The target is the bacterial ribonuclease VapC: MRKQGRSLPDTNAIVRYLVSDDPALHAKAKDFFDEVKRGDIKAVILESVVAECIYVLTKIYKVPRDKAAESLTNLLHYRGIANDDRQELIRALSLFSERGIDIVDCILYAKATAVAGDRLFTFDGDLQKLLKRAKSTEQVN

The starting nanobody, numbered sequentially along its chain: EVQLVESGGGLVQAGGSLRLSCVASGITIGSAVMAWYRQPPGNERDWVATIFIDATSYADSVKGRFTVSRDNAKNTLYLQMNSLEPEDTATYYCWDPFNNIWGQGTLVTVSS

Predicted starting complex, target first:
Amino acid sequence: MRKQGRSLPDTNAIVRYLVSDDPALHAKAKDFFDEVKRGDIKAVILESVVAECIYVLTKIYKVPRDKAAESLTNLLHYRGIANDDRQELIRALSLFSERGIDIVDCILYAKATAVAGDRLFTFDGDLQKLLKRAKSTEQVN
Amino acid sequence: EVQLVESGGGLVQAGGSLRLSCVASGITIGSAVMAWYRQPPGNERDWVATIFIDATSYADSVKGRFTVSRDNAKNTLYLQMNSLEPEDTATYYCWDPFNNIWGQGTLVTVSS
Repeated sequence: MRKQGRSLPDTNAIVRYLVSDDPALHAKAKDFFDEVKRGDIKAVILESVVAECIYVLTKIYKVPRDKAAESLTNLLHYRGIANDDRQELIRALSLFSERGIDIVDCILYAKATAVAGDRLFTFDGDLQKLLKRAKSTEQVN
Repeated sequence: EVQLVESGGGLVQAGGSLRLSCVASGITIGSAVMAWYRQPPGNERDWVATIFIDATSYADSVKGRFTVSRDNAKNTLYLQMNSLEPEDTATYYCWDPFNNIWGQGTLVTVSS
């Protein structure tokens, strides 16, 4: 069987899957993500879509940060998820769950620390403090 | 057609309790995200509480006094309001954020 291209679900599809339990509205989203879960379909969830989903869940719907992060992290563990940056997004969601740092900054941090030598340019004092701790840990005498 | 209908509002003395109900029809509210908002007289709507699956969140002004819950068998969202204060006087609305559907509201008046 020849492999198909990858699917790119948008924010609405993901949010519908995560938050709606109405069979009529949910059924197509559920069918799609059940196939992704099994690995029958490959999907890429763009980092911009992850950030938008977090914004909708936490800022608009007022879902607790840890529950929003947990929901997206579980989705990113589905067998059919084909993101090259999957681990970085999972680390960003973990940081988002634990800290009061917005999701875009969590993604920046996770990507900046994923490759030795990459650097984050920021004026954000909270990110600067977080980067200093990570650098101090790496600086073993 | 999707409808949300609130009930249970009324006049109550400070320190009292009320339980608001929001009955959904045309949709299943199951584990879906649902919210309560309130509009004090002459003011904008303020967020009160959200429920998502088994997780709940509350505005600081109502934490410890209000509890949001749901009964899936009755397709109904609840807001239990204890230790009511005059500042809780408002029209209370339930909201389905995903479909952006509001109920008509139920008035709660808390007297001194």

Every structure and binding outcome here comes from computer prediction rather than measurement.

What does I53G+P97A, in the binder's CDR2 and CDR3, do?

Predicted affinity is essentially unchanged, so the starting design remains the baseline. Position 53 has no consistent contact either way, and alanine, like proline, rests against target Y61. Gains at target D22, L25 and V63 may offset the lost salt bridge between binder D54 and target K67.

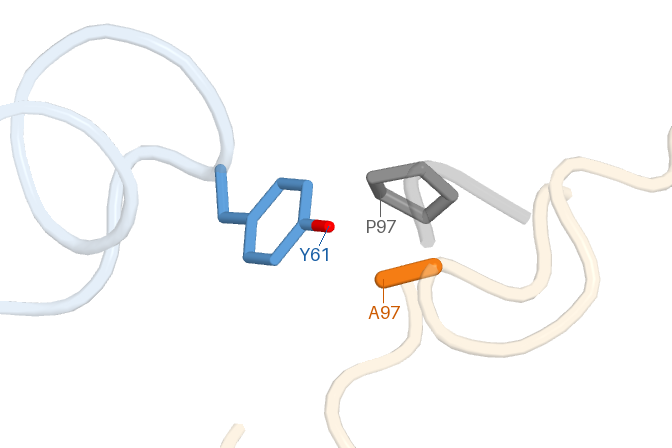
P97A beside target Y61, with the old side chain gray, the new one orange and target residues blue. Each close-up shows one of several predicted models, with close polar atoms joined by dashes; the text counts only contacts that most of the models share.

How does F52L+F98E, in the same two loops, fare?

It is expected to be a much weaker binder. Binder F52 lies against target L18, V19, V63 and K67, and F98 against V15, R16, V19 and S20. The variant cannot be placed reliably, perhaps because both rings leave largely hydrophobic patches.

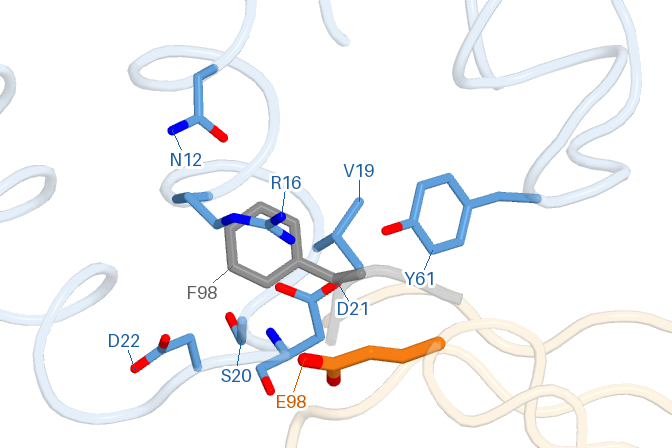
F98E among target R16, V19, S20 and D21.

What if the pair is F52L+F98V?

Predicted affinity again decreases sharply, with no dependable binding arrangement. Valine is uncharged, so glutamate's charge cannot explain both results. The shared F52L is a suspect, though neither variant isolates it.

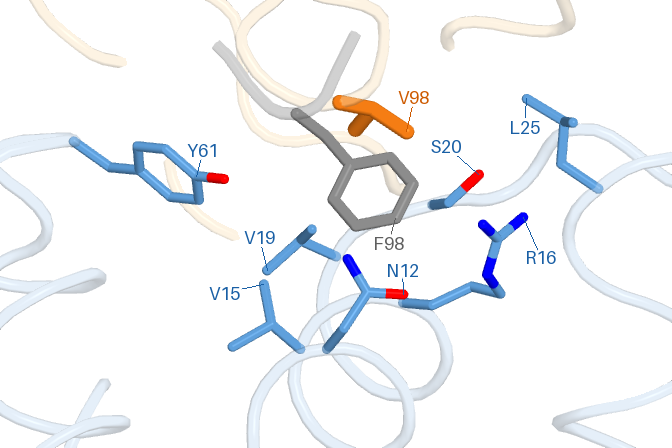
F98V, overlaid on the baseline's pose, near target V15, R16 and V19.

What follows from F98G+N99Y in CDR3?

Predicted affinity increases, making this the baseline. Glycine gives up the ring's contacts but forms a backbone hydrogen bond to target R16. Where N99 only grazed target L25, tyrosine lies against L25 and D22 and hydrogen-bonds to D22. Binder T28 and V33 also gain contacts, while F52 loses target V19. A ring at 98 thus seems dispensable, at least alongside Y99.

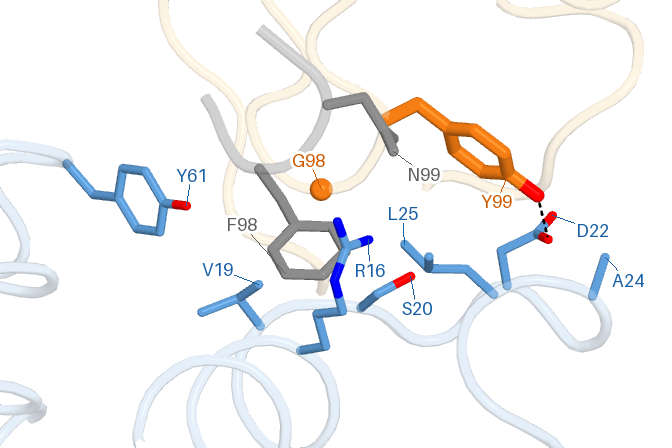
F98G+N99Y with target R16, D22 and L25.

Staying in CDR3, what about P97W+G98R?

A much weaker binder is expected, and no reliable placement emerges. Tryptophan may be too large for proline's spot against target Y61, while arginine brings positive charge to where glycine bonded with target R16.

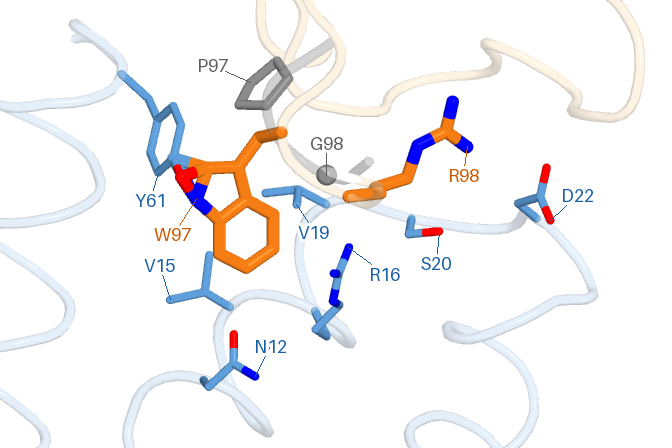
P97W+G98R near target R16, V19 and Y61.

How does A32I+F52E, spanning CDR1 and CDR2, compare?

Predicted affinity decreases steeply, leaving the binding arrangement uncertain. Binder A32 only brushes target V19, S20 and D21, where isoleucine may lack room. Glutamate replaces the ring against target L18 and V63 with a charge that is probably costly to bury.

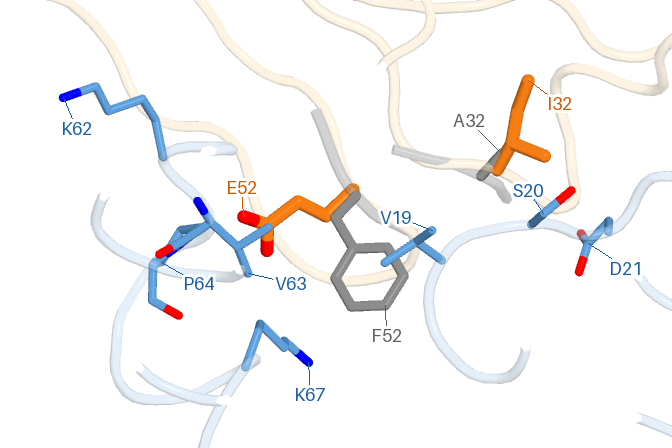
A32I+F52E, overlaid on the baseline's pose, near target V19, S20, V63 and K67.

What comes of S31N+N100E, in CDR1 and CDR3?

This variant is expected to be a stronger binder and becomes the baseline. N31 keeps serine's backbone hydrogen bond to target D21 but loses its side-chain bond, and position 100 has no lasting contact before or after. The contacts do not explain the gain.

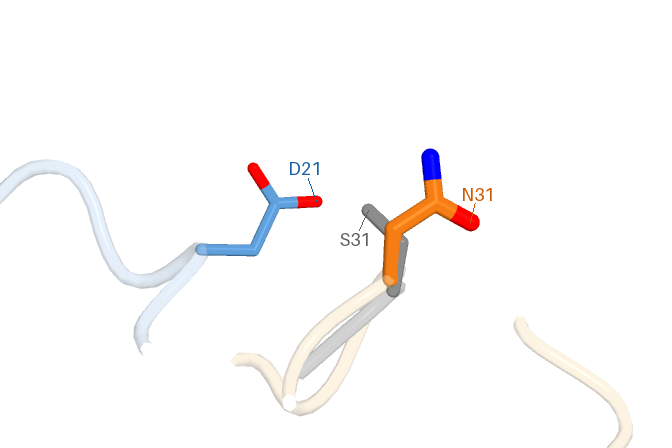
S31N beside target D21.

What is the effect of G30A+S57F, in CDR1 and CDR2?

Predicted affinity decreases greatly, and the binder has no trustworthy placement. Binder S57 hydrogen-bonds to the backbone of target K62 and touches P64; phenylalanine cannot offer that side-chain bond. G30 merely skims target D21, but glycine's flexibility may matter to the loop.

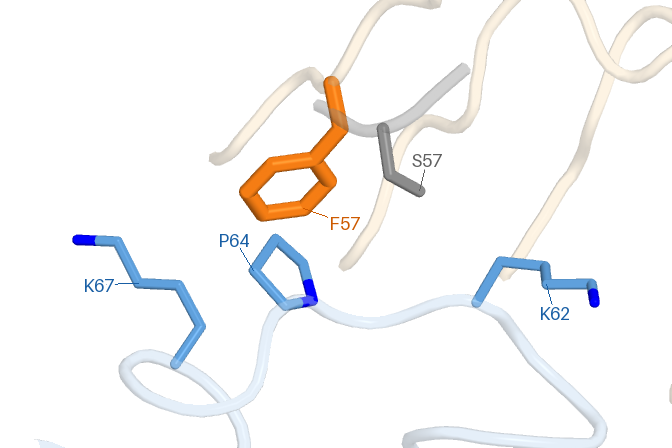
S57F near target K62, P64 and K67.

Within CDR1, what does N31R+V33N do?

The variant is expected to be a far weaker binder, with no settled arrangement. Binder V33 pairs backbone to backbone with target V19 and nestles against V19 and V63, a greasy site that probably suits asparagine poorly. Arginine might also disturb the backbone bond from 31 to target D21.

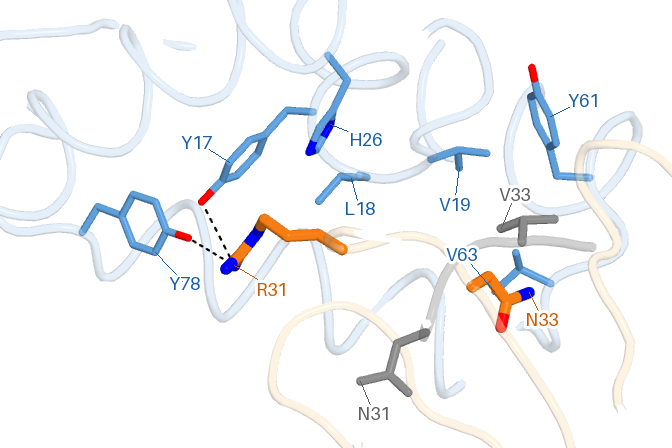
N31R+V33N with target L18, V19, Y61 and V63.

How about F52L+P97E, in CDR2 and CDR3?

Predicted affinity decreases heavily, and again placement is unreliable. Leucine may cover target L18, V63 and K67 less well than phenylalanine, and glutamate puts a charge against the ring of target Y61. All three F52L variants fare badly, though each carries a second swap.

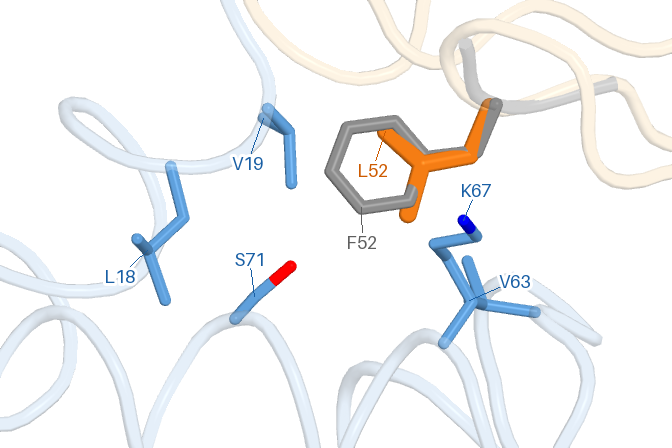
F52L, overlaid on the baseline's pose, near target L18, V63 and K67.

What happens with T28L+S57T, in CDR1 and CDR2?

A weaker binder is expected, though the drop is less severe. L28 keeps the backbone hydrogen bond to target D22, and T57 keeps serine's bond to K62 and contact with P64. Binder F52 loses target L18, which may reflect a small shift in fit.

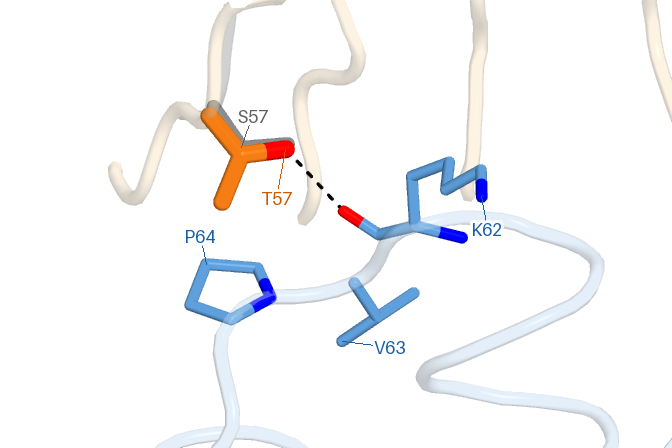
S57T beside target K62, V63 and P64.

Back in CDR3, how does P97N+G98V fare?

Predicted affinity decreases by a wide margin. N97 still meets target Y61, and V98 presses against target V19, S20 and L25, where glycine makes only glancing contact in this baseline. Binder T28, however, loses its bond to target D22. Added contact at 98 may cost fit elsewhere, or polar asparagine may suit Y61 poorly.

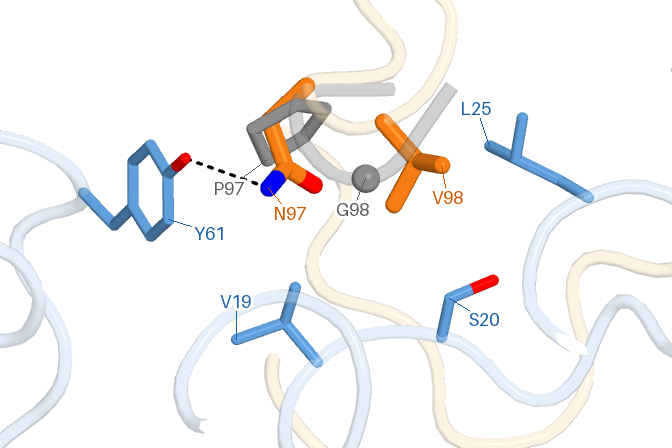
P97N+G98V with target V19, S20, L25 and Y61.

What does A32Y+Y99I, in CDR1 and CDR3, bring?

It is expected to be a much weaker binder. I99 retains tyrosine's contact with target L25, and Y32 spreads over target L18 through D21, where alanine rested on S20. Yet binder T28 and N31 lose their backbone bonds to D22 and D21, and F52 loses L18, suggesting that bulk at 32 displaces the loop.

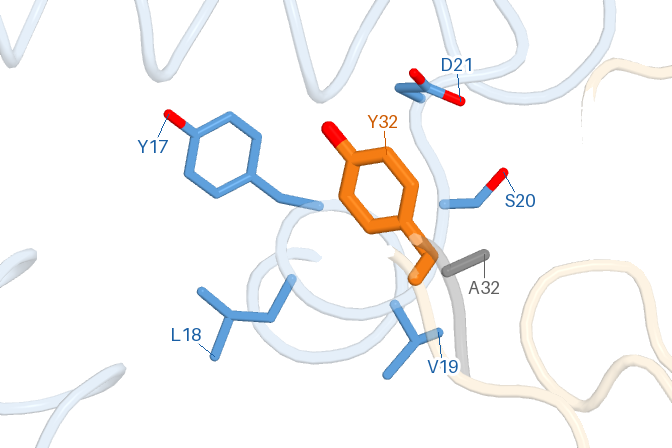
A32Y against target L18, V19, S20 and D21.

And A32G+P97A, in those same loops?

Predicted affinity increases, and this variant becomes the baseline. Glycine trades alanine's contact with target S20 for a light touch on V19 through D21. A97 reaches target V19 as well as Y61, and binder V33 gains Y61. Smaller residues may let the surfaces settle closer. P97A brought no net gain alongside I53G, but the different backgrounds prevent crediting A32G alone.

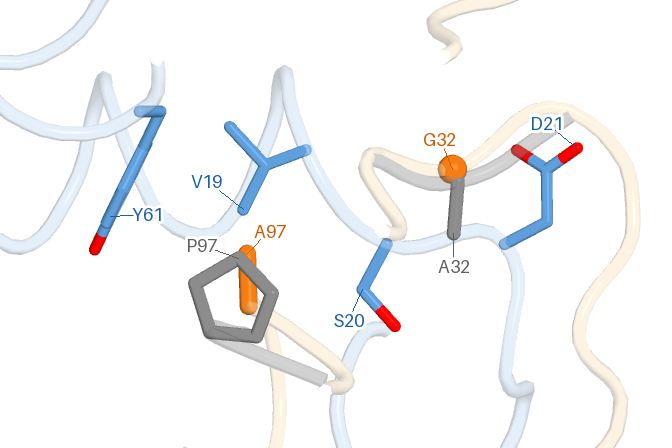
A32G+P97A with target V19, S20, D21 and Y61.

What is the result of T50W+A97L, in CDR2 and CDR3?

A far weaker binder is expected, with no credible placement. Binder T50 hydrogen-bonds to the backbone of target Y61 and touches K62 and V63. Tryptophan removes that hydroxyl and adds bulk, while leucine may overfill alanine's space against target V19 and Y61.

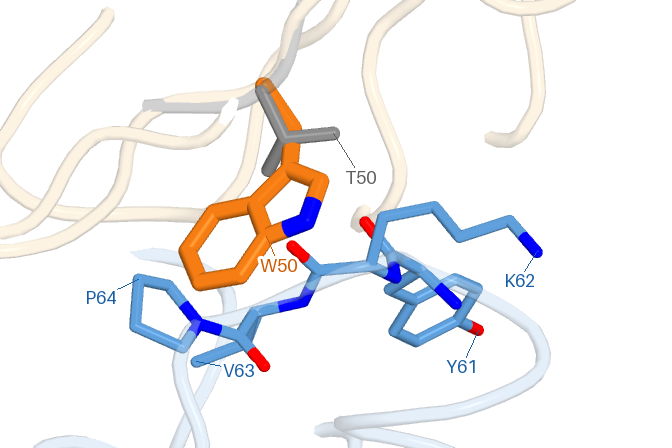
T50W, overlaid on the baseline's pose, near target Y61, K62, V63 and P64.

How does A97V+Y99R in CDR3 compare?

Predicted affinity decreases sharply. R99 replaces tyrosine's hydrogen bond to target D22 with a salt bridge but loses L25, and V97 keeps target Y61 but loses V19. Binder I27 and V33 also lose D22 and Y61, respectively. The new charge pair apparently cannot repay the lost packing.

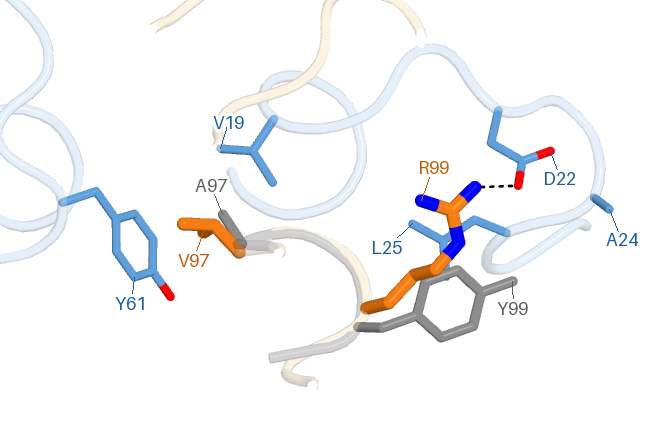
A97V+Y99R with target V19, D22, L25 and Y61.

The best design carries S31N+A32G+P97A+F98G+N99Y+N100E and is expected to be a much stronger binder than the start, with a confidently modelled interface: EVQLVESGGGLVQAGGSLRLSCVASGITIGNGVMAWYRQPPGNERDWVATIFIDATSYADSVKGRFTVSRDNAKNTLYLQMNSLEPEDTATYYCWDAGYEIWGQGTLVTVSS

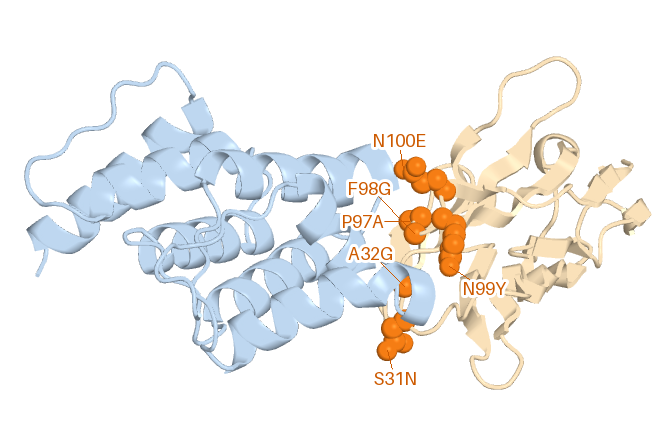
The final complex, with the target pale blue, the binder pale orange and side chains that differ from the start as orange spheres.

Because every variant pairs two swaps, preferences at single positions are inferences. The predictions favor hydrophobic cover over target L18, V19, Y61 and V63, supplied by valine at binder position 33, phenylalanine at 52, alanine at 97 and tryptophan at 95. Along the target's K62 to P64 loop and its flanks, they favor small hydroxyl residues at 50 and 57 that bond to the target backbone, supported by binder W47 against K62, A55 against P64 and D54 paired with K67.

At target R16, V19, D21 and D22, the favored design makes backbone hydrogen bonds through binder positions 98, 33, 31 and 28, respectively, with glycine at 32 and 98 and tyrosine at 99 spanning D22 and L25. The predictions argue against bulk at 32, 50 and 57, larger or polar residues at 97, polarity at 33, and giving up the rings at 52 and 99. Extra contacts seem worthwhile only when the surrounding backbone bonds and packing survive.